# Covering the Mor activator's H7 loop and F66 strand with a three-helix minibinder

The surface in question is a patch on the Mor transcription activator domain-containing protein from Acetobacter, a relative of the DNA-binding Mor activator of phage Mu. The patch combines a loop at P6, H7 and T8, strand residues R32 and L63 to F66, a second loop at P68 to C70, and helix residues R59, H60 and K71.

The binder is a 63-residue, three-helix minibinder. Its helix 2 lies over H7, T8 and the P68–C70 loop, the following turn meets F66 and R32, and helix 3 runs along R59 to F66. No bench data here: the structures are models, and every effect on binding is a computed judgement, drawn from how a structure prediction model rates the interface.

Target sequence: MTISAPHTISWLVDAVGDDVALQFLESCAGQRLTVPMKADGSRLASLYGEDVARAICARHGGLHWFVPTCKSWRVAHYARMGMTVNEMAQRAGITFQGVHALLKSGGGRPPRERSVDPRQPDLF

Starting binder, which is the current lead at the outset: SREREALRIFRRYLRRLGIRPSEAILRRYRALAREFREEGVPYGDESFARSILFTVIDLLARQ

Computed backbone of the complex, before any changes:
Amino acid sequence: MTISAPHTISWLVDAVGDDVALQFLESCAGQRLTVPMKADGSRLASLYGEDVARAICARHGGLHWFVPTCKSWRVAHYARMGMTVNEMAQRAGITFQGVHALLKSGGGRPPRERSVDPRQPDLF
Amino acid sequence: SREREALRIFRRYLRRLGIRPSEAILRRYRALAREFREEGVPYGDESFARSILFTVIDLLARQ
């Protein structure tokens, strides 16, 4: 099942995929970045990959960019990865209650159980 | 207000690009502005209007 990215970051997700965009957001969400003029040889490229840097520099090269938080999108992905609520809260930088609120509102359906490992019993 | 200033900047970008601010574009701006605010991007940040502009351009190019 595809987890739709918000317009704030969908251009990056389209360029580099969910996993790489998520990794970038885990480091930079909510920060105001000074974007290098060029991606090639930049610290941004060395940290997150040339494709990430190229996409960001094409929009904001040589300028500042306030990185969106994307908390709902990130929590949806963490849930699909089978993370616990505590792990999601830590990774997204929000409270335990904040994670529950985001999971409840994500897509208008009741939260589903995380993926089931056959060796892991499910108590509900 | 910071909200009005962000819209003025967005309109200025449209003028520089020769794009008339149709009702459809302005309606799209308002929806995107709400989304960006929900994601923590402040109206006063210089990238607010610029990010929305690029998103509008992306959406127009899909047509």

## Helix 1 and the R59 contact

The first mutant is L14A, on helix 1 of the binder. It is predicted to bind much more weakly than the current lead. L14 has no steady contact with the target, and neither does A14, so the cause isn't a lost direct contact. Elsewhere, the binder's S47 and R50 lose hydrogen bonds to the backbone of F66 and H64, while E35, F36 and E39 pick up some packing on P6 and H7. My inference is that alanine gives up greasy bulk that helps hold the binder's own helices in place. The starting design stays the lead.

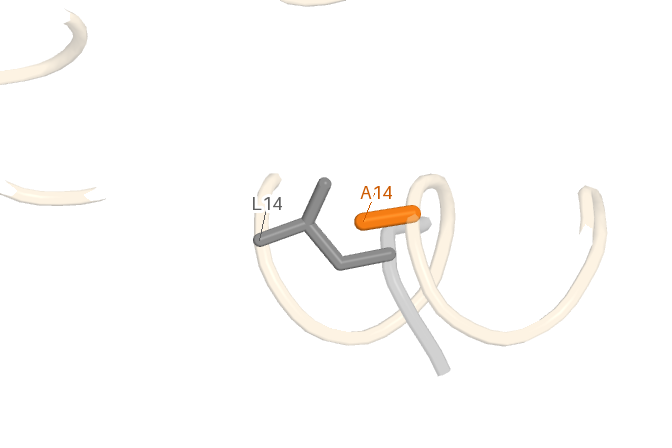
Close-up of L14A, with the old side chain in gray and the new one in orange; target residues would be blue, but none is close enough to be drawn. These views use one predicted model apiece and draw its polar contacts as dashes; the description keeps to bonds found in a majority of the models.

Next is D58S, on helix 3. D58S on the binder: predicted binding down vs. the current lead, by a clear but not drastic margin. D58 forms a salt bridge with the target's R59, while S58 only grazes that residue. The salt bridge between the binder's R62 and the target's D14 disappears too, and small packing gains on P6 and H7 don't make up the difference. Serine has no charge to offer an arginine, which likely explains much of the drop. The lead is unchanged.

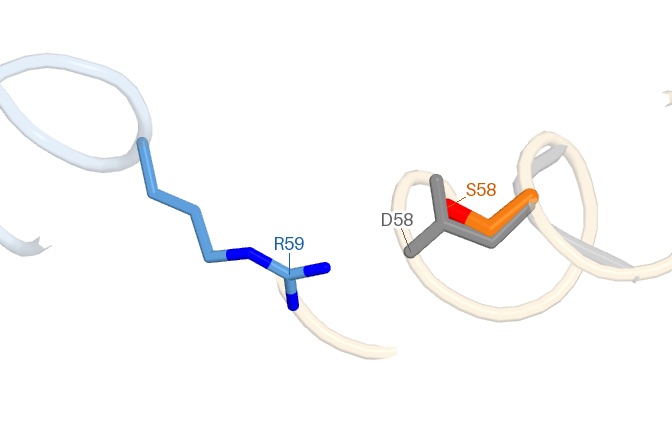
Close-up of D58S near the target's R59, with the old binder laid onto the new pose.

## The P68–C70 loop and the middle of helix 3

This mutant carries three replacements: E39R+E46H+F54V. Predicted affinity goes down, and by a lot. In the lead, E39 on helix 2 packs on T8 and P68, its backbone hydrogen-bonds with T69, and its side chain hydrogen-bonds to the backbone of C70. On helix 3, E46 hydrogen-bonds to the backbone of H64 and packs on that residue, and F54 packs on R59. The model can't place any of the three new side chains reliably. Swapping an acid for a base at 39 may be part of the trouble, but nothing here separates the three. The lead stays put.

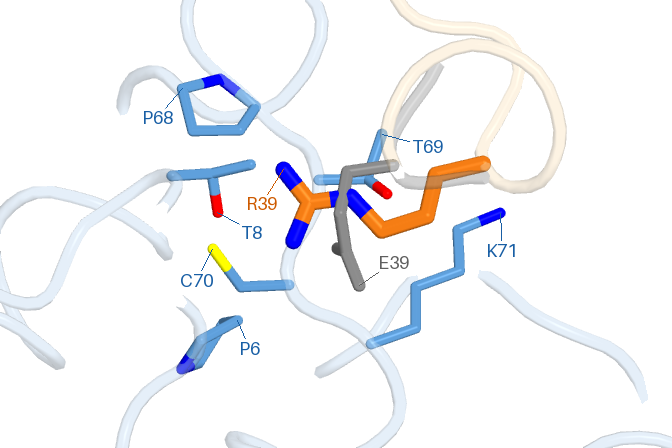
Close-up of E39R, with the variant laid onto the earlier design's pose, near the target's P6, T8, P68, T69, C70 and K71.

S51T is a single replacement on helix 3. In this prediction, it renders the binder far less sticky toward the target. That's a big effect for one of the smallest changes available, since threonine is serine plus a methyl group. S51 lies lightly against H60 and W65, and the model is unsure where T51 goes. A plausible reading is that there's no spare room for the extra methyl. The lead carries on as before.

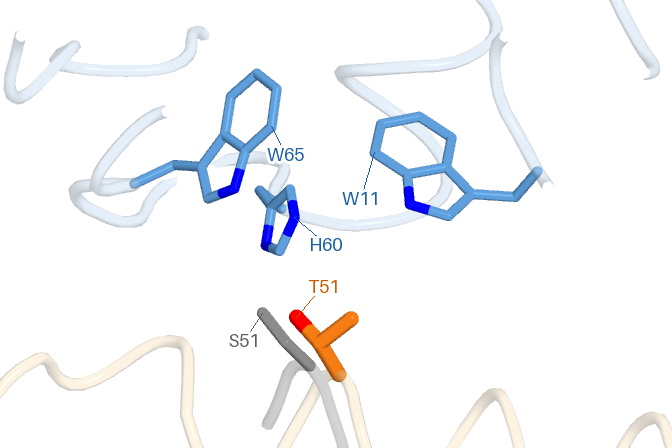
Close-up of S51T near the target's W11, H60 and W65.

## Helix 2 over H7 and T8

E35D shortens an acid on helix 2 without changing its charge. The variant is predicted to bind more weakly, a plain loss rather than a severe one. E35 packs on H7 and hydrogen-bonds to both its side chain and its backbone. D35 has none of that and only brushes T8. With the charge unchanged, the shorter reach is the likely culprit. The starting design is still the lead.

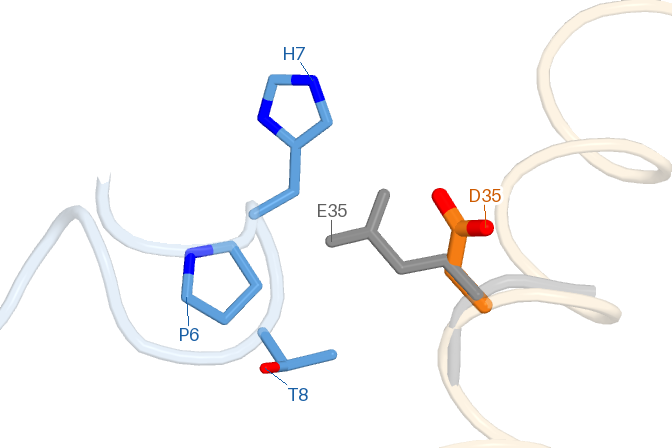
Close-up of E35D near the target's P6, H7 and T8.

The next mutant is E39V+V41M+T55Y. On the binder, this trio means predicted binding far down vs. the current lead. E39 has the T8, P68, T69 and C70 contacts described above, V41 in the turn packs on F66 and P68, and T55 on helix 3 packs on H7. None of the replacements gets a dependable position. Valine can't form the side-chain hydrogen bond that E39 makes to C70, which may contribute, but the loss can't be divided among the three. The lead remains.

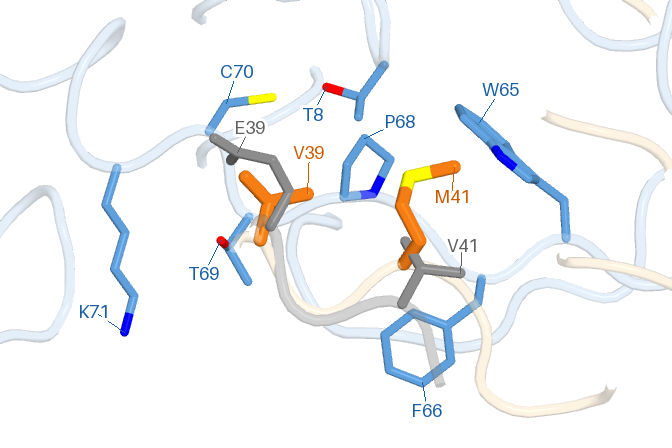
Close-up of E39V and V41M, with the variant laid onto the earlier design's pose, near the target's T8, W65, F66, P68, T69, C70 and K71.

Then E35Y+E39D+F54L. Predicted affinity for this variant goes down sharply. It removes the acid over H7, shortens the one over the P68–C70 loop, and trades the aromatic ring on R59 for a leucine. The model settles on no placement for any of them. Tyrosine at 35 brings bulk and no negative charge, a possible problem beside H7, though the trio doesn't show which change matters. The lead is kept.

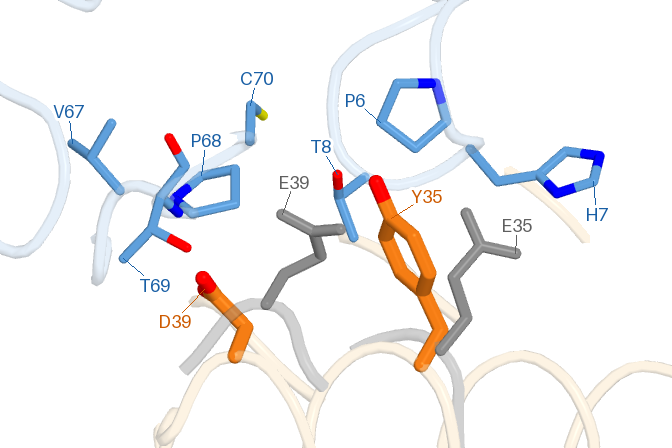
Close-up of E35Y and E39D, with the variant laid onto the earlier design's pose, near the target's P6, H7, T8, V67, P68, T69 and C70.

E35L tests position 35 by itself. In the model's prediction, it renders the binder much less sticky toward the target. Leucine is similar in size to glutamate but can't hydrogen-bond through its side chain, so E35's bonds to H7 can't be replaced, and L35 has no clear position. That suggests polarity matters here, not just filling the space. No change of lead.

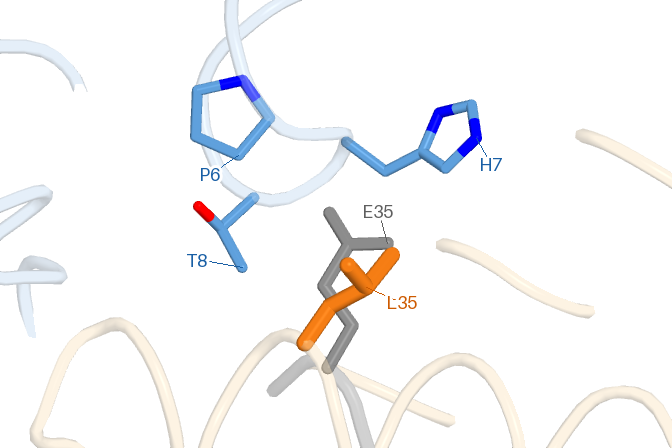
Close-up of E35L near the target's P6, H7 and T8.

The mutant after that is E39V+D45R+E46L. It is predicted to bind far more weakly than the lead. Besides the contacts of E39 and E46, it gives up those of D45, a turn residue that packs on F66 and forms a salt bridge with R32. All three new side chains are left without a trustworthy pose. R45 would put a positive charge where R32 had a negative partner, a likely source of repulsion, but the other two changes could also be costly. The lead holds.

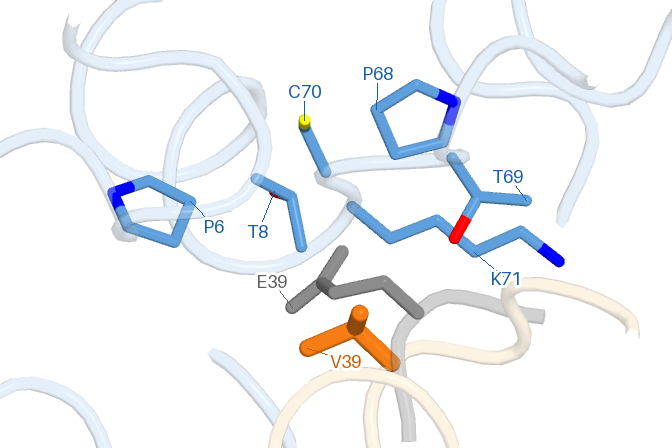
Close-up of E39V, with the variant laid onto the earlier design's pose, near the target's P6, T8, P68, T69, C70 and K71.

L32N+E39D+F54V is another triple. On the binder: predicted binding well down vs. the current lead. L32, on helix 2, packs on H7; E39 and F54 have the roles already described. The modelled positions of N32, D39 and V54 are all uncertain. Two of the changes reduce greasy surface, which may hurt, but the share of each is unknown. The lead doesn't move.

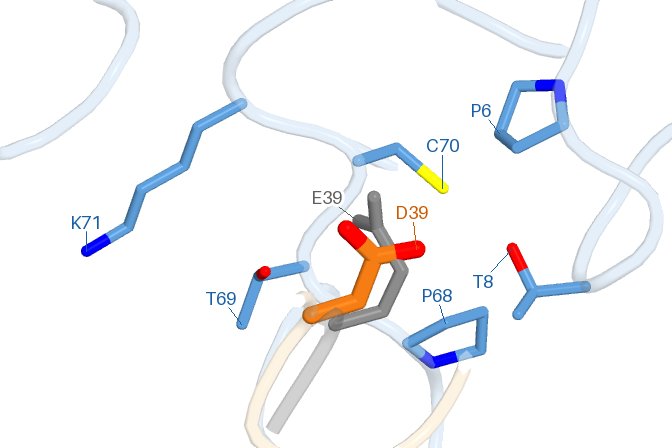
Close-up of E39D, with the variant laid onto the earlier design's pose, near the target's P6, T8, P68, T69, C70 and K71.

## The turn at R32 and F66, and its neighbors

D45N changes that turn aspartate alone. Predicted affinity goes down, again by a large margin. Asparagine is almost the same size as aspartate but has no charge, so the salt bridge with R32 can't form, and N45 isn't confidently placed. The lost charge is the simplest explanation. The lead stays.

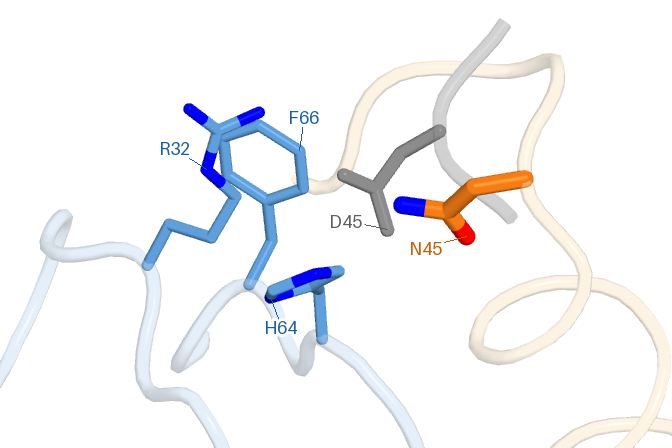
Close-up of D45N near the target's R32, H64 and F66.

R50K, on helix 3, swaps one positive side chain for another. The prediction has this binder much less sticky toward the target. R50 hydrogen-bonds to H60 and to the backbone of H64, and packs on L63. K50 has no reliable pose. Lysine keeps the charge but has fewer hydrogen-bonding groups, so it probably can't cover all of those partners. The lead is as it was.

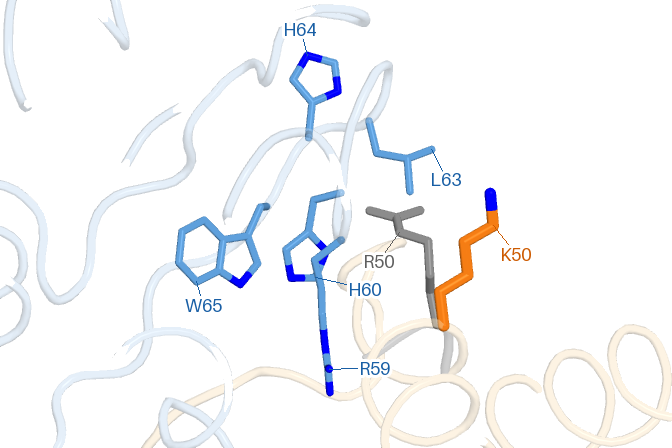
Close-up of R50K near the target's R59, H60, L63, H64 and W65.

L32N now appears on its own. The variant is predicted to bind much more weakly. L32's contact is packing on H7, and the model doesn't commit to a position for N32. A polar amide is likely a poor substitute for a greasy side chain there. The lead is retained.

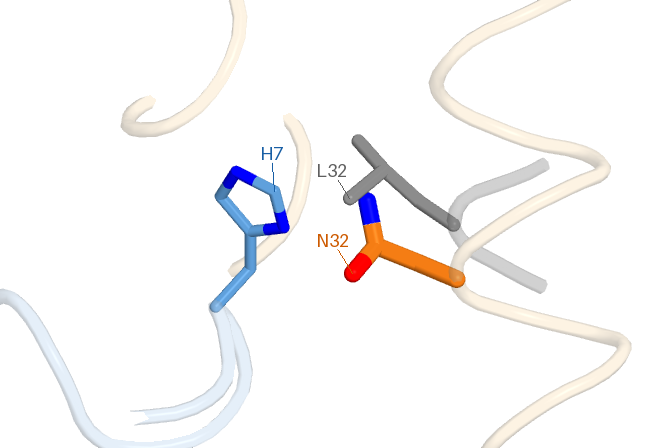
Close-up of L32N near the target's H7, with the variant laid onto the earlier design's pose.

P42F puts an aromatic ring in the turn, where P42 packs on F66. Predicted binding is far down vs. the current lead. Ring against ring sounds attractive, but F42 has no settled pose. Phenylalanine is much bulkier than proline, so crowding is a reasonable guess. The lead is still the starting design.

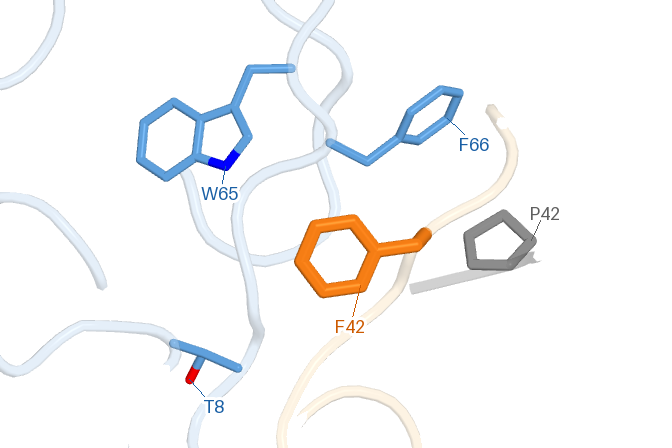
Close-up of P42F near the target's T8, W65 and F66.

## The start of helix 3 and back to the P68–C70 loop

E46P replaces the glutamate at the start of helix 3. Predicted affinity for this variant goes up, so E46P becomes the current lead. The contacts don't explain it: E46's hydrogen bond to the backbone of H64 and its packing there are gone, and P46 just skims R32. One possibility is that proline, a rigid residue often tolerated in a helix's first turn, steadies the binder itself.

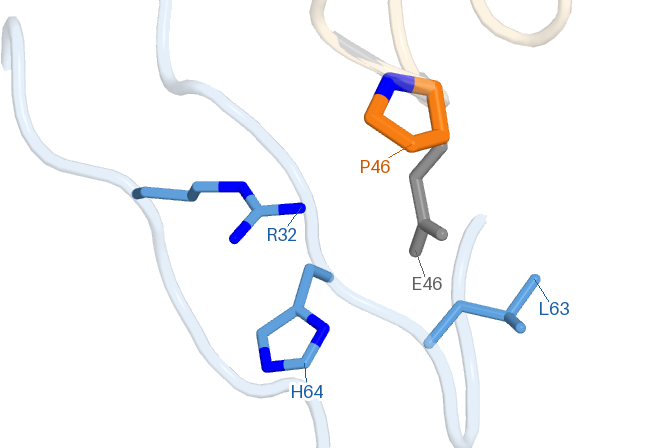
Close-up of E46P near the target's R32, L63 and H64.

E3R+E39D+T55A is built on that new lead. In this prediction, the trio renders the binder stickier toward the target, and it becomes the current lead in turn. Position 3 has no steady target contact before or after. D39 keeps the hydrogen bond to T8, the packing on T8 and C70, and the backbone hydrogen bonds with T69, but loses the packing on P68 and the side-chain bond to the backbone of C70. A55 touches H7 and R59 lightly, where T55 packed on H7. Meanwhile E35 gains packing on P6, and F36 on H7. Less bulk at 39 and 55 may let helix 2 sit closer, but the contacts can't say which replacement helps.

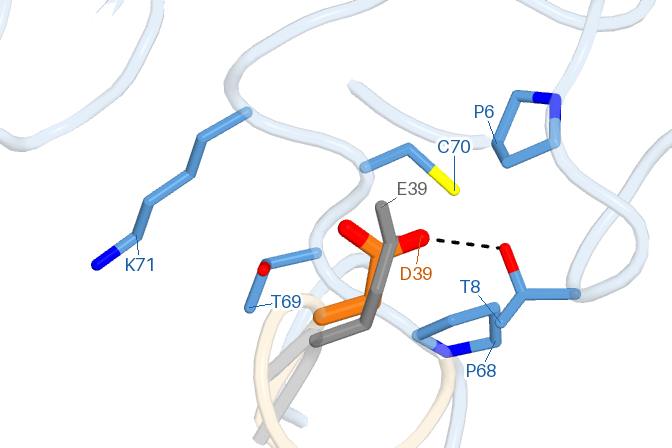
Close-up of E39D near the target's P6, T8, P68, T69, C70 and K71.

## The whole interface

The best design overall is this one, carrying E3R, E39D, E46P and T55A, and it is predicted to bind far more strongly than the starting binder.

Final binder: SRRREALRIFRRYLRRLGIRPSEAILRRYRALAREFREDGVPYGDPSFARSILFAVIDLLARQ

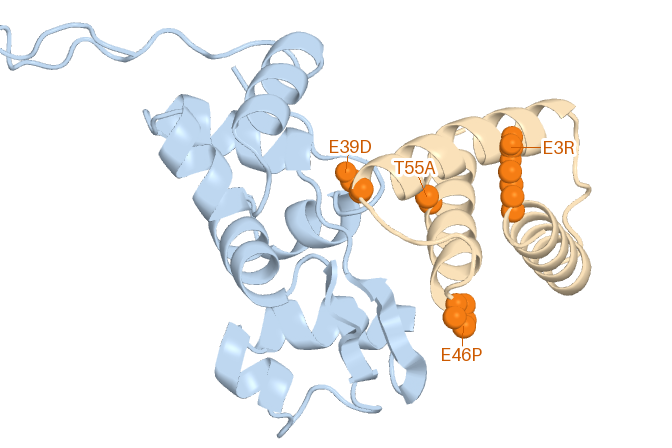
The whole final complex, with the target in pale blue, the binder in pale orange, and the side chains that differ from the start as orange spheres.

## What this target wants from a binder

Over H7, the predictions favor a glutamate at 35, since aspartate and leucine each lose ground alone, and a greasy leucine at 32 rather than asparagine. Facing R32, they favor a true negative charge at 45. Along H60 to H64, they favor arginine at 50, not merely any positive residue. At R59, an acid at 58 is preferred to serine.

Space matters as well: the predictions favor keeping proline at 42 against F66, serine at 51, and leucine at 14, which makes no steady target contact. Position 46 accepts proline despite the lost contacts.

Other positions deserve more caution. At 39, aspartate appears in both losing and winning combinations, so it looks workable in the right background, while valine and arginine appear only in losing ones. Alanine at 55 and arginine at 3 have only been seen in a winning group, and changes at 41 and 54 only in losing groups, so none of these has a verdict of its own.